Biochemist: How does a binder grip a mostly helical site where small side chains and greasy patches are interspersed with charges? The target is a DUF7426 family protein from Brachybacterium massiliense.

Target sequence: MKDLSAFAADTLDINLGRGRKVSIDPPSAADGAKLAALVTLGAAVATNDVNDGVNAIAQNLLKDLDTEGLHRLAVGDAYDTMLEQGWPGKDVETVCTYATYYWTFGEDTADQILESREKGPRGKLRRRGRN

Starting minibinder, 79 residues: MSREERRAVRRAMREIRRLLREAEKRGDPGEVFIAEMGLDLLSFYAKNGEFPPPYALGSNPEKLELYLKRIRLLREARR

Folding the sequences together gives this model.
Amino acid sequence: MKDLSAFAADTLDINLGRGRKVSIDPPSAADGAKLAALVTLGAAVATNDVNDGVNAIAQNLLKDLDTEGLHRLAVGDAYDTMLEQGWPGKDVETVCTYATYYWTFGEDTADQILESREKGPRGKLRRRGRN
Amino acid sequence: MSREERRAVRRAMREIRRLLREAEKRGDPGEVFIAEMGLDLLSFYAKNGEFPPPYALGSNPEKLELYLKRIRLLREARR
Repeated sequence: MKDLSAFAADTLDINLGRGRKVSIDPPSAADGAKLAALVTLGAAVATNDVNDGVNAIAQNLLKDLDTEGLHRLAVGDAYDTMLEQGWPGKDVETVCTYATYYWTFGEDTADQILESREKGPRGKLRRRGRN
Repeated sequence: MSREERRAVRRAMREIRRLLREAEKRGDPGEVFIAEMGLDLLSFYAKNGEFPPPYALGSNPEKLELYLKRIRLLREARR
């Protein structure tokens, strides 16, 4: 029997300090596919390569998605855990953003993107501590 | 990354920031989400000279194939 346990998807464990820890299960195949589609849309925006066909598919995917729906794609039931424990909205957003990139690109990319948001001019909202 | 390419990337970032402001005014979280992702990916490209490679996109091979197809298109478009 082939043992592939070392290659199985593990939980994403996040520690924000101050007793704020959360464990995030890998997304289902269906939710992972939606995350991948969202990333594809972001990439199309990044290269100014949005056409009517791609945009129509994207809008159908994003139709009726609110902030909670987008967060739940990346963190699943951990979203409820964070809300029940009263996490600040900024911390929930940070975790959901990181998880999105973690599941789609892996840890190294997710780390770099989050760090770029913190240090760059685009991080103006984070410097204020509010949205 | 060439100087010409870097300048084109900076111009594209300014365009996406404009789109983000418009999406925020409309109050559309999906548009905001996508615009922010676009800016993140373009920033990654500016820093590293390439877009991030796909990694664990879940277990849906159809969506992984779609993602890889879009990444190839994006790499072609930067030329």

Structural biologist: It has to cover the nonpolar surface without stranding polar groups. Every structure and binding outcome here is computed, and none is measured. Each round mutates the working design, meaning the best binder so far.

Biochemist: Do Met37 to Arg, Leu41 to Ile, Lys47 to Trp and Phe51 to Tyr do anything to binding?

Structural biologist: Yes, they are predicted to weaken it, and no reliable pose emerges. In the binder's second helix, Met37 lies against target Val39, Gly42 and Tyr101, and Leu41 against target Ala43 and Phe105. Burying arginine there could be costly, but the four mutations can't be separated.

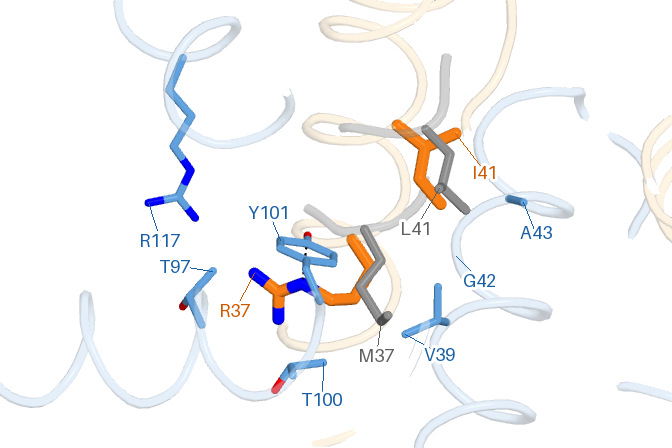
Met37 to Arg and Leu41 to Ile near target Val39, Ala43 and Tyr101, with old side chains gray, new ones orange and target residues blue. Dashes in these pictures mark polar contacts in a single prediction; the description keeps to bonds found in a majority of the models.

Biochemist: Do Glu24 to Asp and Phe33 to Leu make a better binder?

Structural biologist: No, it is predicted to be about the same, so neither is kept. Position 24 has no stable target contact either way. Leucine at 33 reaches target Leu38 and Leu70 as phenylalanine does, suggesting the ring is dispensable.

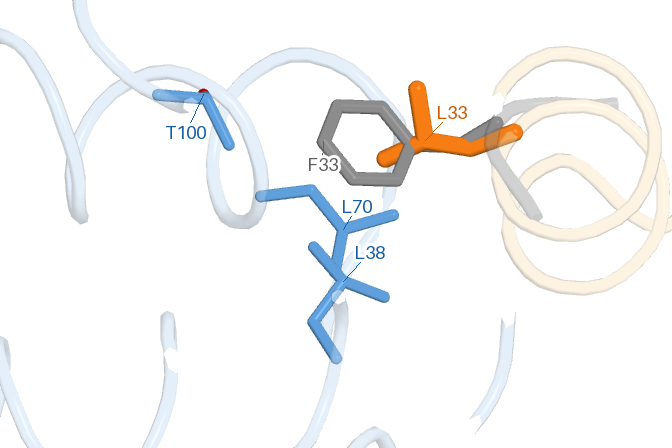
Phe33 to Leu near target Leu38 and Leu70.

Biochemist: Is a variant with Leu39 to Asp, Asn48 to Tyr, Pro53 to Leu and Arg70 to Ile worse at binding?

Structural biologist: Yes, far worse in the prediction, with no trustworthy pose. Asn48 normally hydrogen bonds to target Gln112, while the other three make little or no target contact. Losing that bond or disturbing the binder's fold might be responsible.

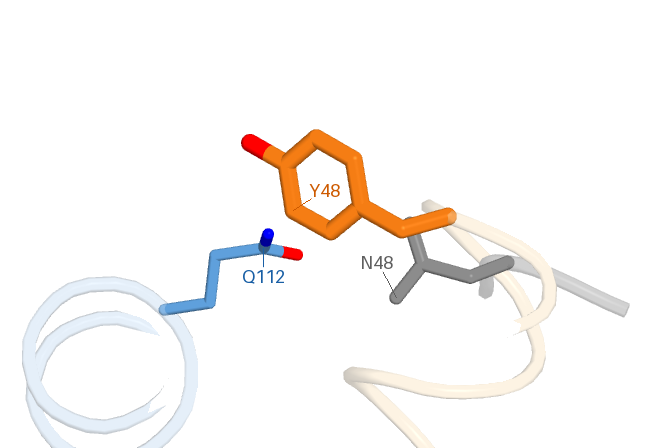
Asn48 to Tyr near target Gln112, with the variant laid onto the earlier pose.

Biochemist: How does Asp40 to Met affect the thermodynamic favourability of binding?

Structural biologist: It is predicted to go down, and the pose becomes uncertain. Asp40, in the second helix, hydrogen bonds to target Tyr101 and forms a salt bridge with target Arg117. Methionine can replace neither interaction, so this spot probably needs the carboxylate.

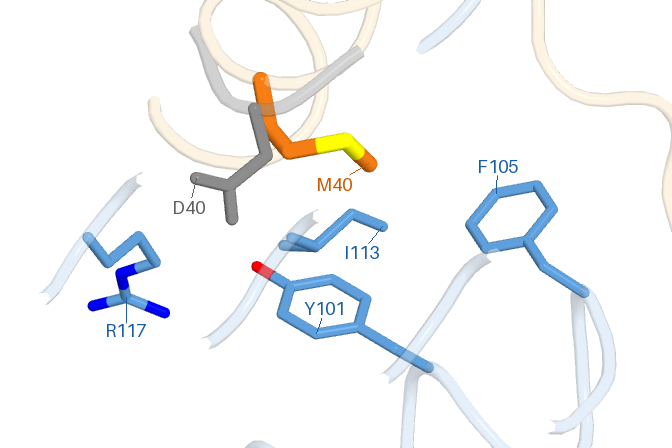
Asp40 to Met near target Tyr101 and Arg117.

Biochemist: Do Gly30 to Leu, Ala46 to Gly, Pro54 to Leu and Tyr55 to Leu change binding at all?

Structural biologist: Yes, they strengthen predicted binding, and all four enter the working design. Leu30 rests on target Leu62, which glycine only grazes. In the binder's loop, Leu54 and Leu55 cover target Thr104 and Phe105, and position 55 keeps its backbone hydrogen bond to that threonine. Gly46 has no stable target contact. Fuller nonpolar coverage probably helps, though the credit belongs to the set.

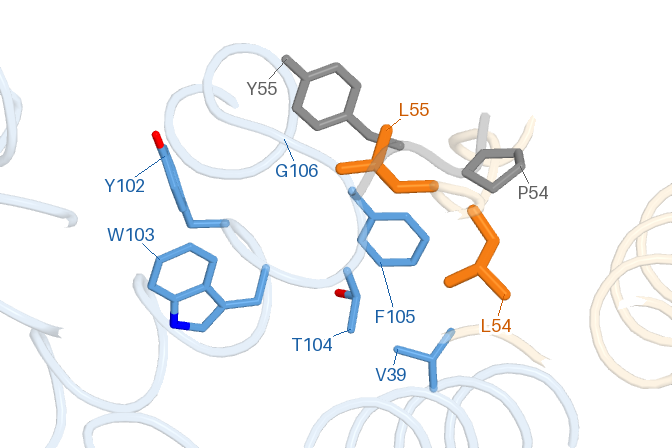
Tyr55 to Leu and Pro54 to Leu near target Thr104 and Phe105.

Biochemist: Do Glu36 to Asp, Asn48 to Gly, Leu54 to Tyr and Leu74 to Glu improve the binder?

Structural biologist: No, predicted binding is far worse, with no dependable pose. The set removes the amide that bonds to target Gln112, puts a large ring by target Phe105, and replaces the leucine against target Thr47 with a charge. Any of these could hurt.

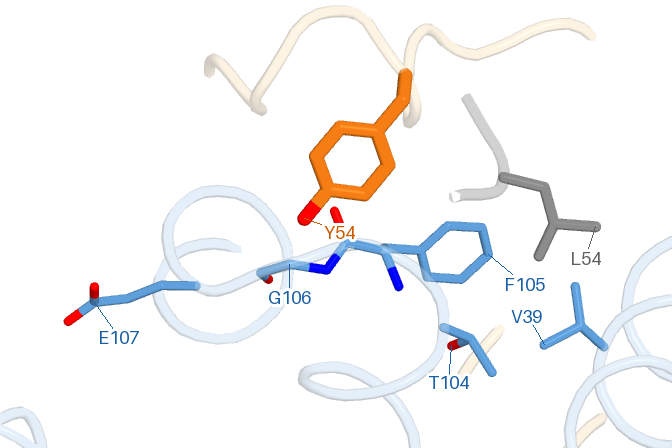
Leu54 to Tyr near target Thr104 and Phe105, with the variant laid onto the earlier pose.

Biochemist: With Pro29 to Asn, Leu41 to Val, Pro52 to His and Ser59 to Phe, is binding worse?

Structural biologist: Yes, it is computed to be much worse, and the binder can't be placed reliably. Pro29 normally meets target Asp66 and Thr67, while Leu41 and Pro52 both touch target Phe105. Shortening the leucine and replacing rigid prolines may spoil the fit.

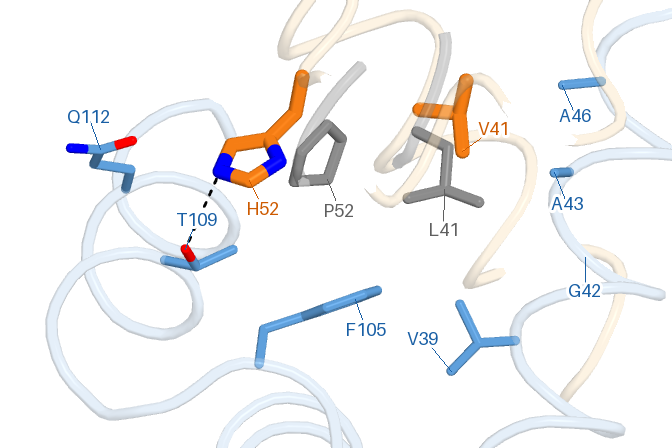
Leu41 to Val and Pro52 to His near target Ala43, Phe105 and Thr109.

Biochemist: What does Glu36 to Ala do to the favourability of binding?

Structural biologist: It goes down in the prediction. Glu36 sits near target Glu93, so removing the like charge might seem helpful. But alanine makes no stable contact and the pose shifts: binder Phe44 trades target Thr109 for Ile113, and binder Leu54 leaves target Thr104. The glutamate may help set the orientation, though the contacts don't show how.

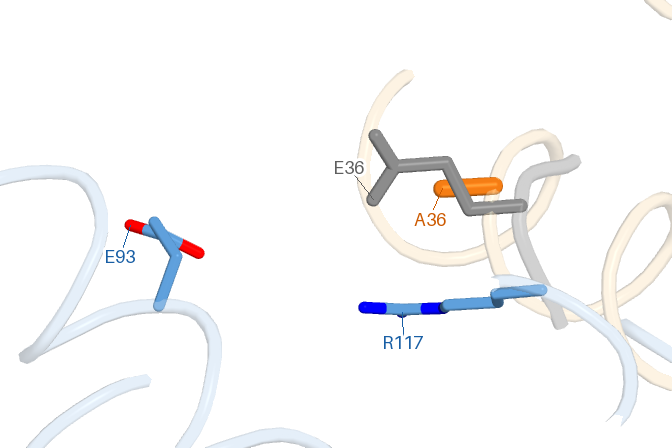
Glu36 to Ala near target Glu93 and Arg117.

Biochemist: Do Leu30 to Ser, Leu42 to Met, Asn48 to Tyr and Tyr67 to Leu have any effect?

Structural biologist: Yes, they greatly weaken predicted binding. Ser30 only brushes target Leu62, and Tyr48 touches target Gln112 without the hydrogen bond. In the third helix, Leu67 loses tyrosine's contacts with target Val39, Ala43 and Phe105. The pose shifts, and Met42 reaching target Ala46 apparently can't compensate.

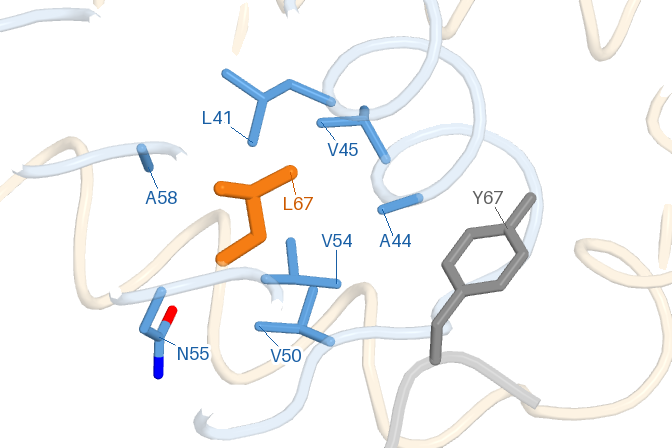
Tyr67 to Leu with target Leu41, Ala44 and Val54, the old binder laid onto the new pose.

Biochemist: Do Leu30 to Glu and Arg78 to Gln give a better binder?

Structural biologist: No, a far worse one by prediction. Glu30 gains hydrogen bonds to target Thr67 but gives up target Leu62, while Gln78 loses arginine's bond to the backbone of target Ala46. The new bonds may not repay the cost of stripping water from a charge among leucines, but either mutation could be responsible.

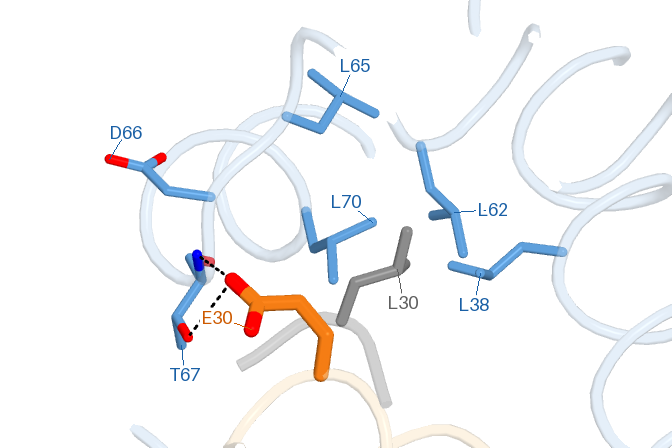
Leu30 to Glu near target Leu62, Thr67 and Leu70.

Biochemist: Is the Lys63 to Ile variant worse at binding?

Structural biologist: No, it is predicted to be better, and it becomes the working design. Lysine, in the third helix, only skims target Leu61, whereas isoleucine settles against target Ala36, Ala37 and Ala58. Those small side chains form a nonpolar patch that probably suits a branched hydrocarbon better than a charge.

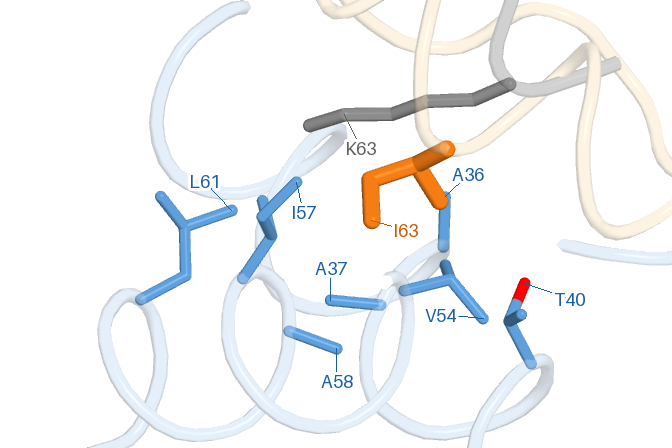
Lys63 to Ile near target Ala36, Ala37 and Ala58.

Biochemist: How does Leu57 to Ala affect the energetics of binding?

Structural biologist: Predicted binding is essentially unaffected, so leucine stays. Alanine loses this loop position's contacts with target Gly32, Trp103 and Thr104, which evidently contribute little.

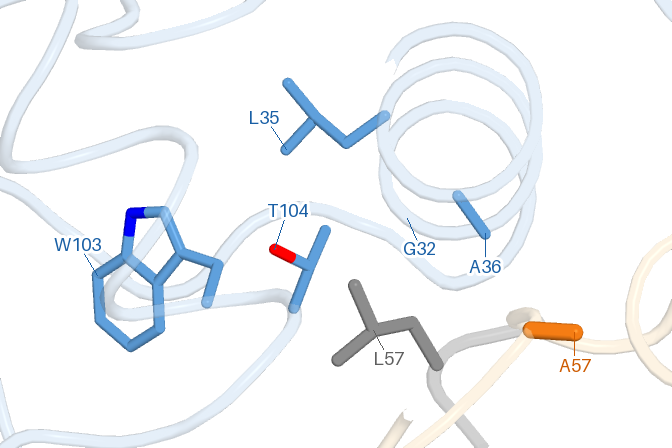
Leu57 to Ala near target Gly32, Trp103 and Thr104.

Biochemist: Does Pro52 to Trp do anything to binding?

Structural biologist: Yes, it sharply weakens predicted binding, leaving no credible pose. Proline fits against target Phe105 and Thr109 while constraining the binder's loop. Tryptophan may be too bulky, may loosen the loop, or both.

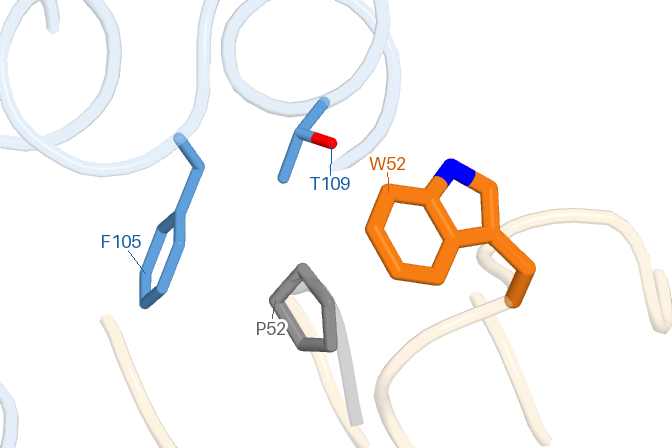
Pro52 to Trp near target Phe105 and Thr109, with the variant laid onto the earlier pose.

Biochemist: Do Met37 to Asn and Tyr67 to His make it a better binder?

Structural biologist: No, a much worse one in the model. Asn37 hydrogen bonds to target Tyr101 but abandons methionine's contacts with target Leu38, Val39 and Thr100. His67 keeps target Thr40 and Phe105 but loses Ala43. Together, the smaller polar residues probably leave too much nonpolar surface uncovered.

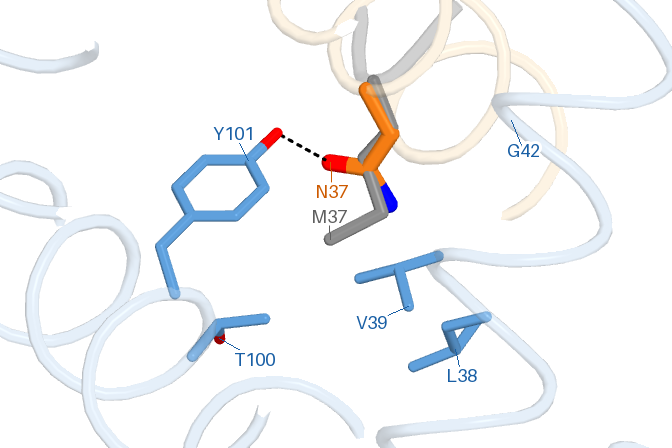
Met37 to Asn near target Leu38, Val39 and Tyr101.

Biochemist: Is the variant with Glu15 to Arg and Arg70 to Leu a poorer binder?

Structural biologist: No, it is predicted to be better, and both join the working design. Where glutamate has no stable partner, Arg15 reaches from the first helix to hydrogen bond with the backbone of target Val45. Leu70 keeps contact with target Ala43 and Ala44 but forfeits salt bridges to target Asp49 and Asp52. Those bridges seem expendable, though neither mutation can be credited alone.

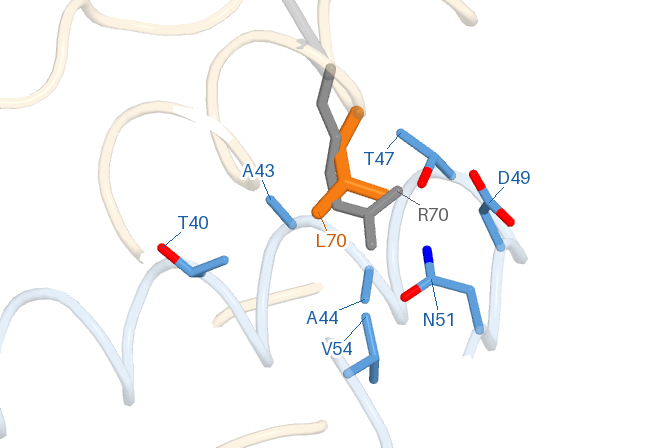
Arg70 to Leu near target Ala43, Ala44 and Asp49.

Biochemist: How do Glu36 to Asp and Leu70 to Ala affect the favourability of binding?

Structural biologist: It is computed to go down. Position 36 stays marginal to target Tyr101 and Arg117, while Ala70 keeps target Ala43 but loses Ala44 and Asp49. Reduced coverage is a plausible cause, although shortening the glutamate may also matter.

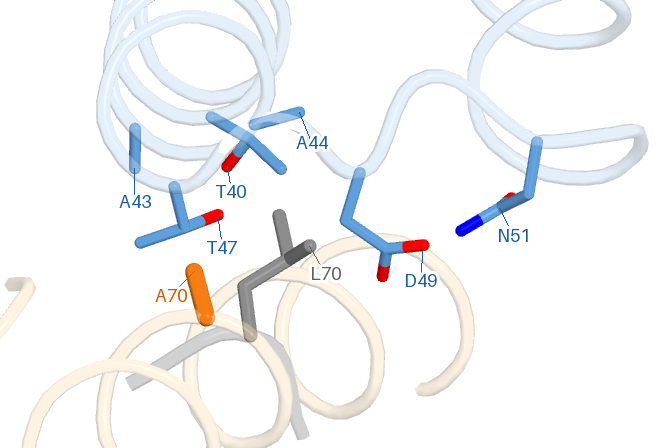
Leu70 to Ala near target Ala43, Ala44 and Asp49.

Biochemist: Does Ile34 to Ala make any difference?

Structural biologist: Yes, it strengthens predicted binding and is carried forward. Alanine keeps target Leu41 and gives up target Val45, while binder Leu30 now reaches that same leucine and binder Arg15 gains a hydrogen bond to target Asn48. A smaller side chain may let the second helix seat more comfortably.

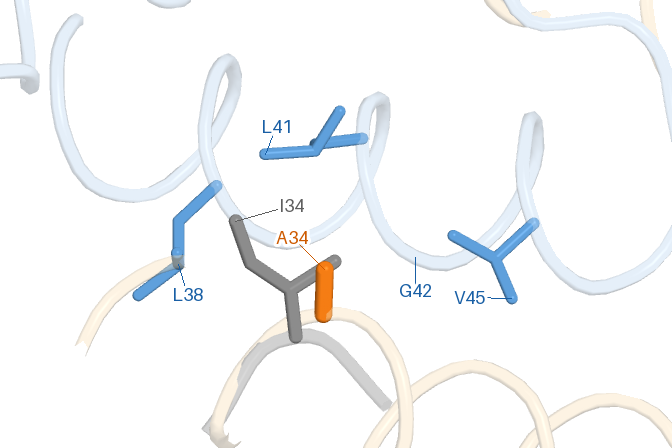
Ile34 to Ala near target Leu41 and Val45.

Biochemist: Do Pro52 to Trp and Pro53 to Gln make a better binder?

Structural biologist: No, predicted binding is far worse, with no reliable pose. Pro53 only grazes target Thr104 and Phe105, whereas Pro52 sits firmly on target Phe105 and Thr109. Tryptophan at 52 has the same effect alone, so it could account for the result.

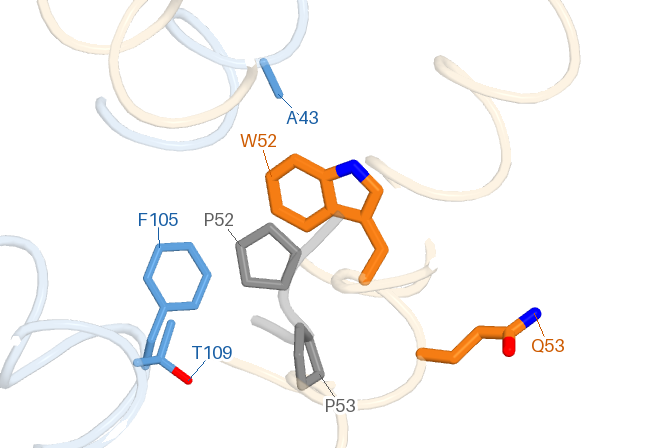
Pro52 to Trp and Pro53 to Gln near target Phe105 and Thr109.

Biochemist: Which design is best overall?

Structural biologist: The one carrying Arg15, Leu30, Ala34, Gly46, Leu54, Leu55, Ile63 and Leu70. It is predicted to bind far better than the start, with a confidently modelled interface.

Final sequence: MSREERRAVRRAMRRIRRLLREAEKRGDPLEVFAAEMGLDLLSFYGKNGEFPPLLALGSNPEILELYLKLIRLLREARR

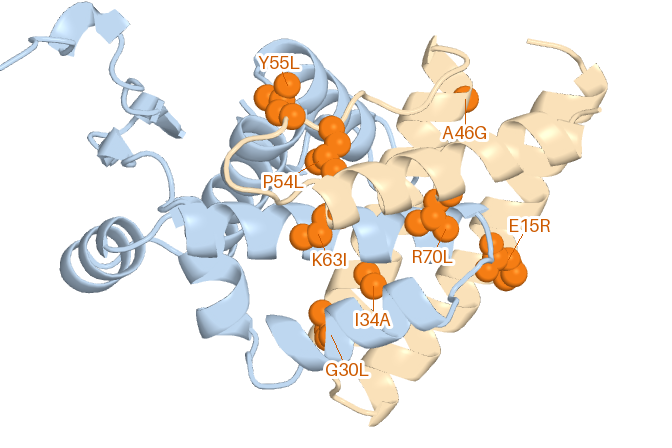
The final complex, with the target pale blue, the binder pale orange and side chains that differ from the start as orange spheres.

Biochemist: So what does this target want from a binder?

Structural biologist: The predictions favor broad nonpolar coverage around a few polar anchors. The clearest single-mutation evidence supports an acid at binder position 40 for target Tyr101 and Arg117, proline at 52 against target Phe105, isoleucine at 63 on the alanine patch, a small residue at 34, and keeping Glu36.

Grouped mutations suggest hydrophobic side chains at binder positions 30, 37, 41, 54, 55 and 70, tyrosine at 67, and hydrogen bonding from Arg15 and Asn48. Positions 33 and 57 appear more forgiving. The predictions argue against bulk at 52, against removing the charge at 36 or 40, and against trading nonpolar coverage at 30 or 37 for a new hydrogen bond.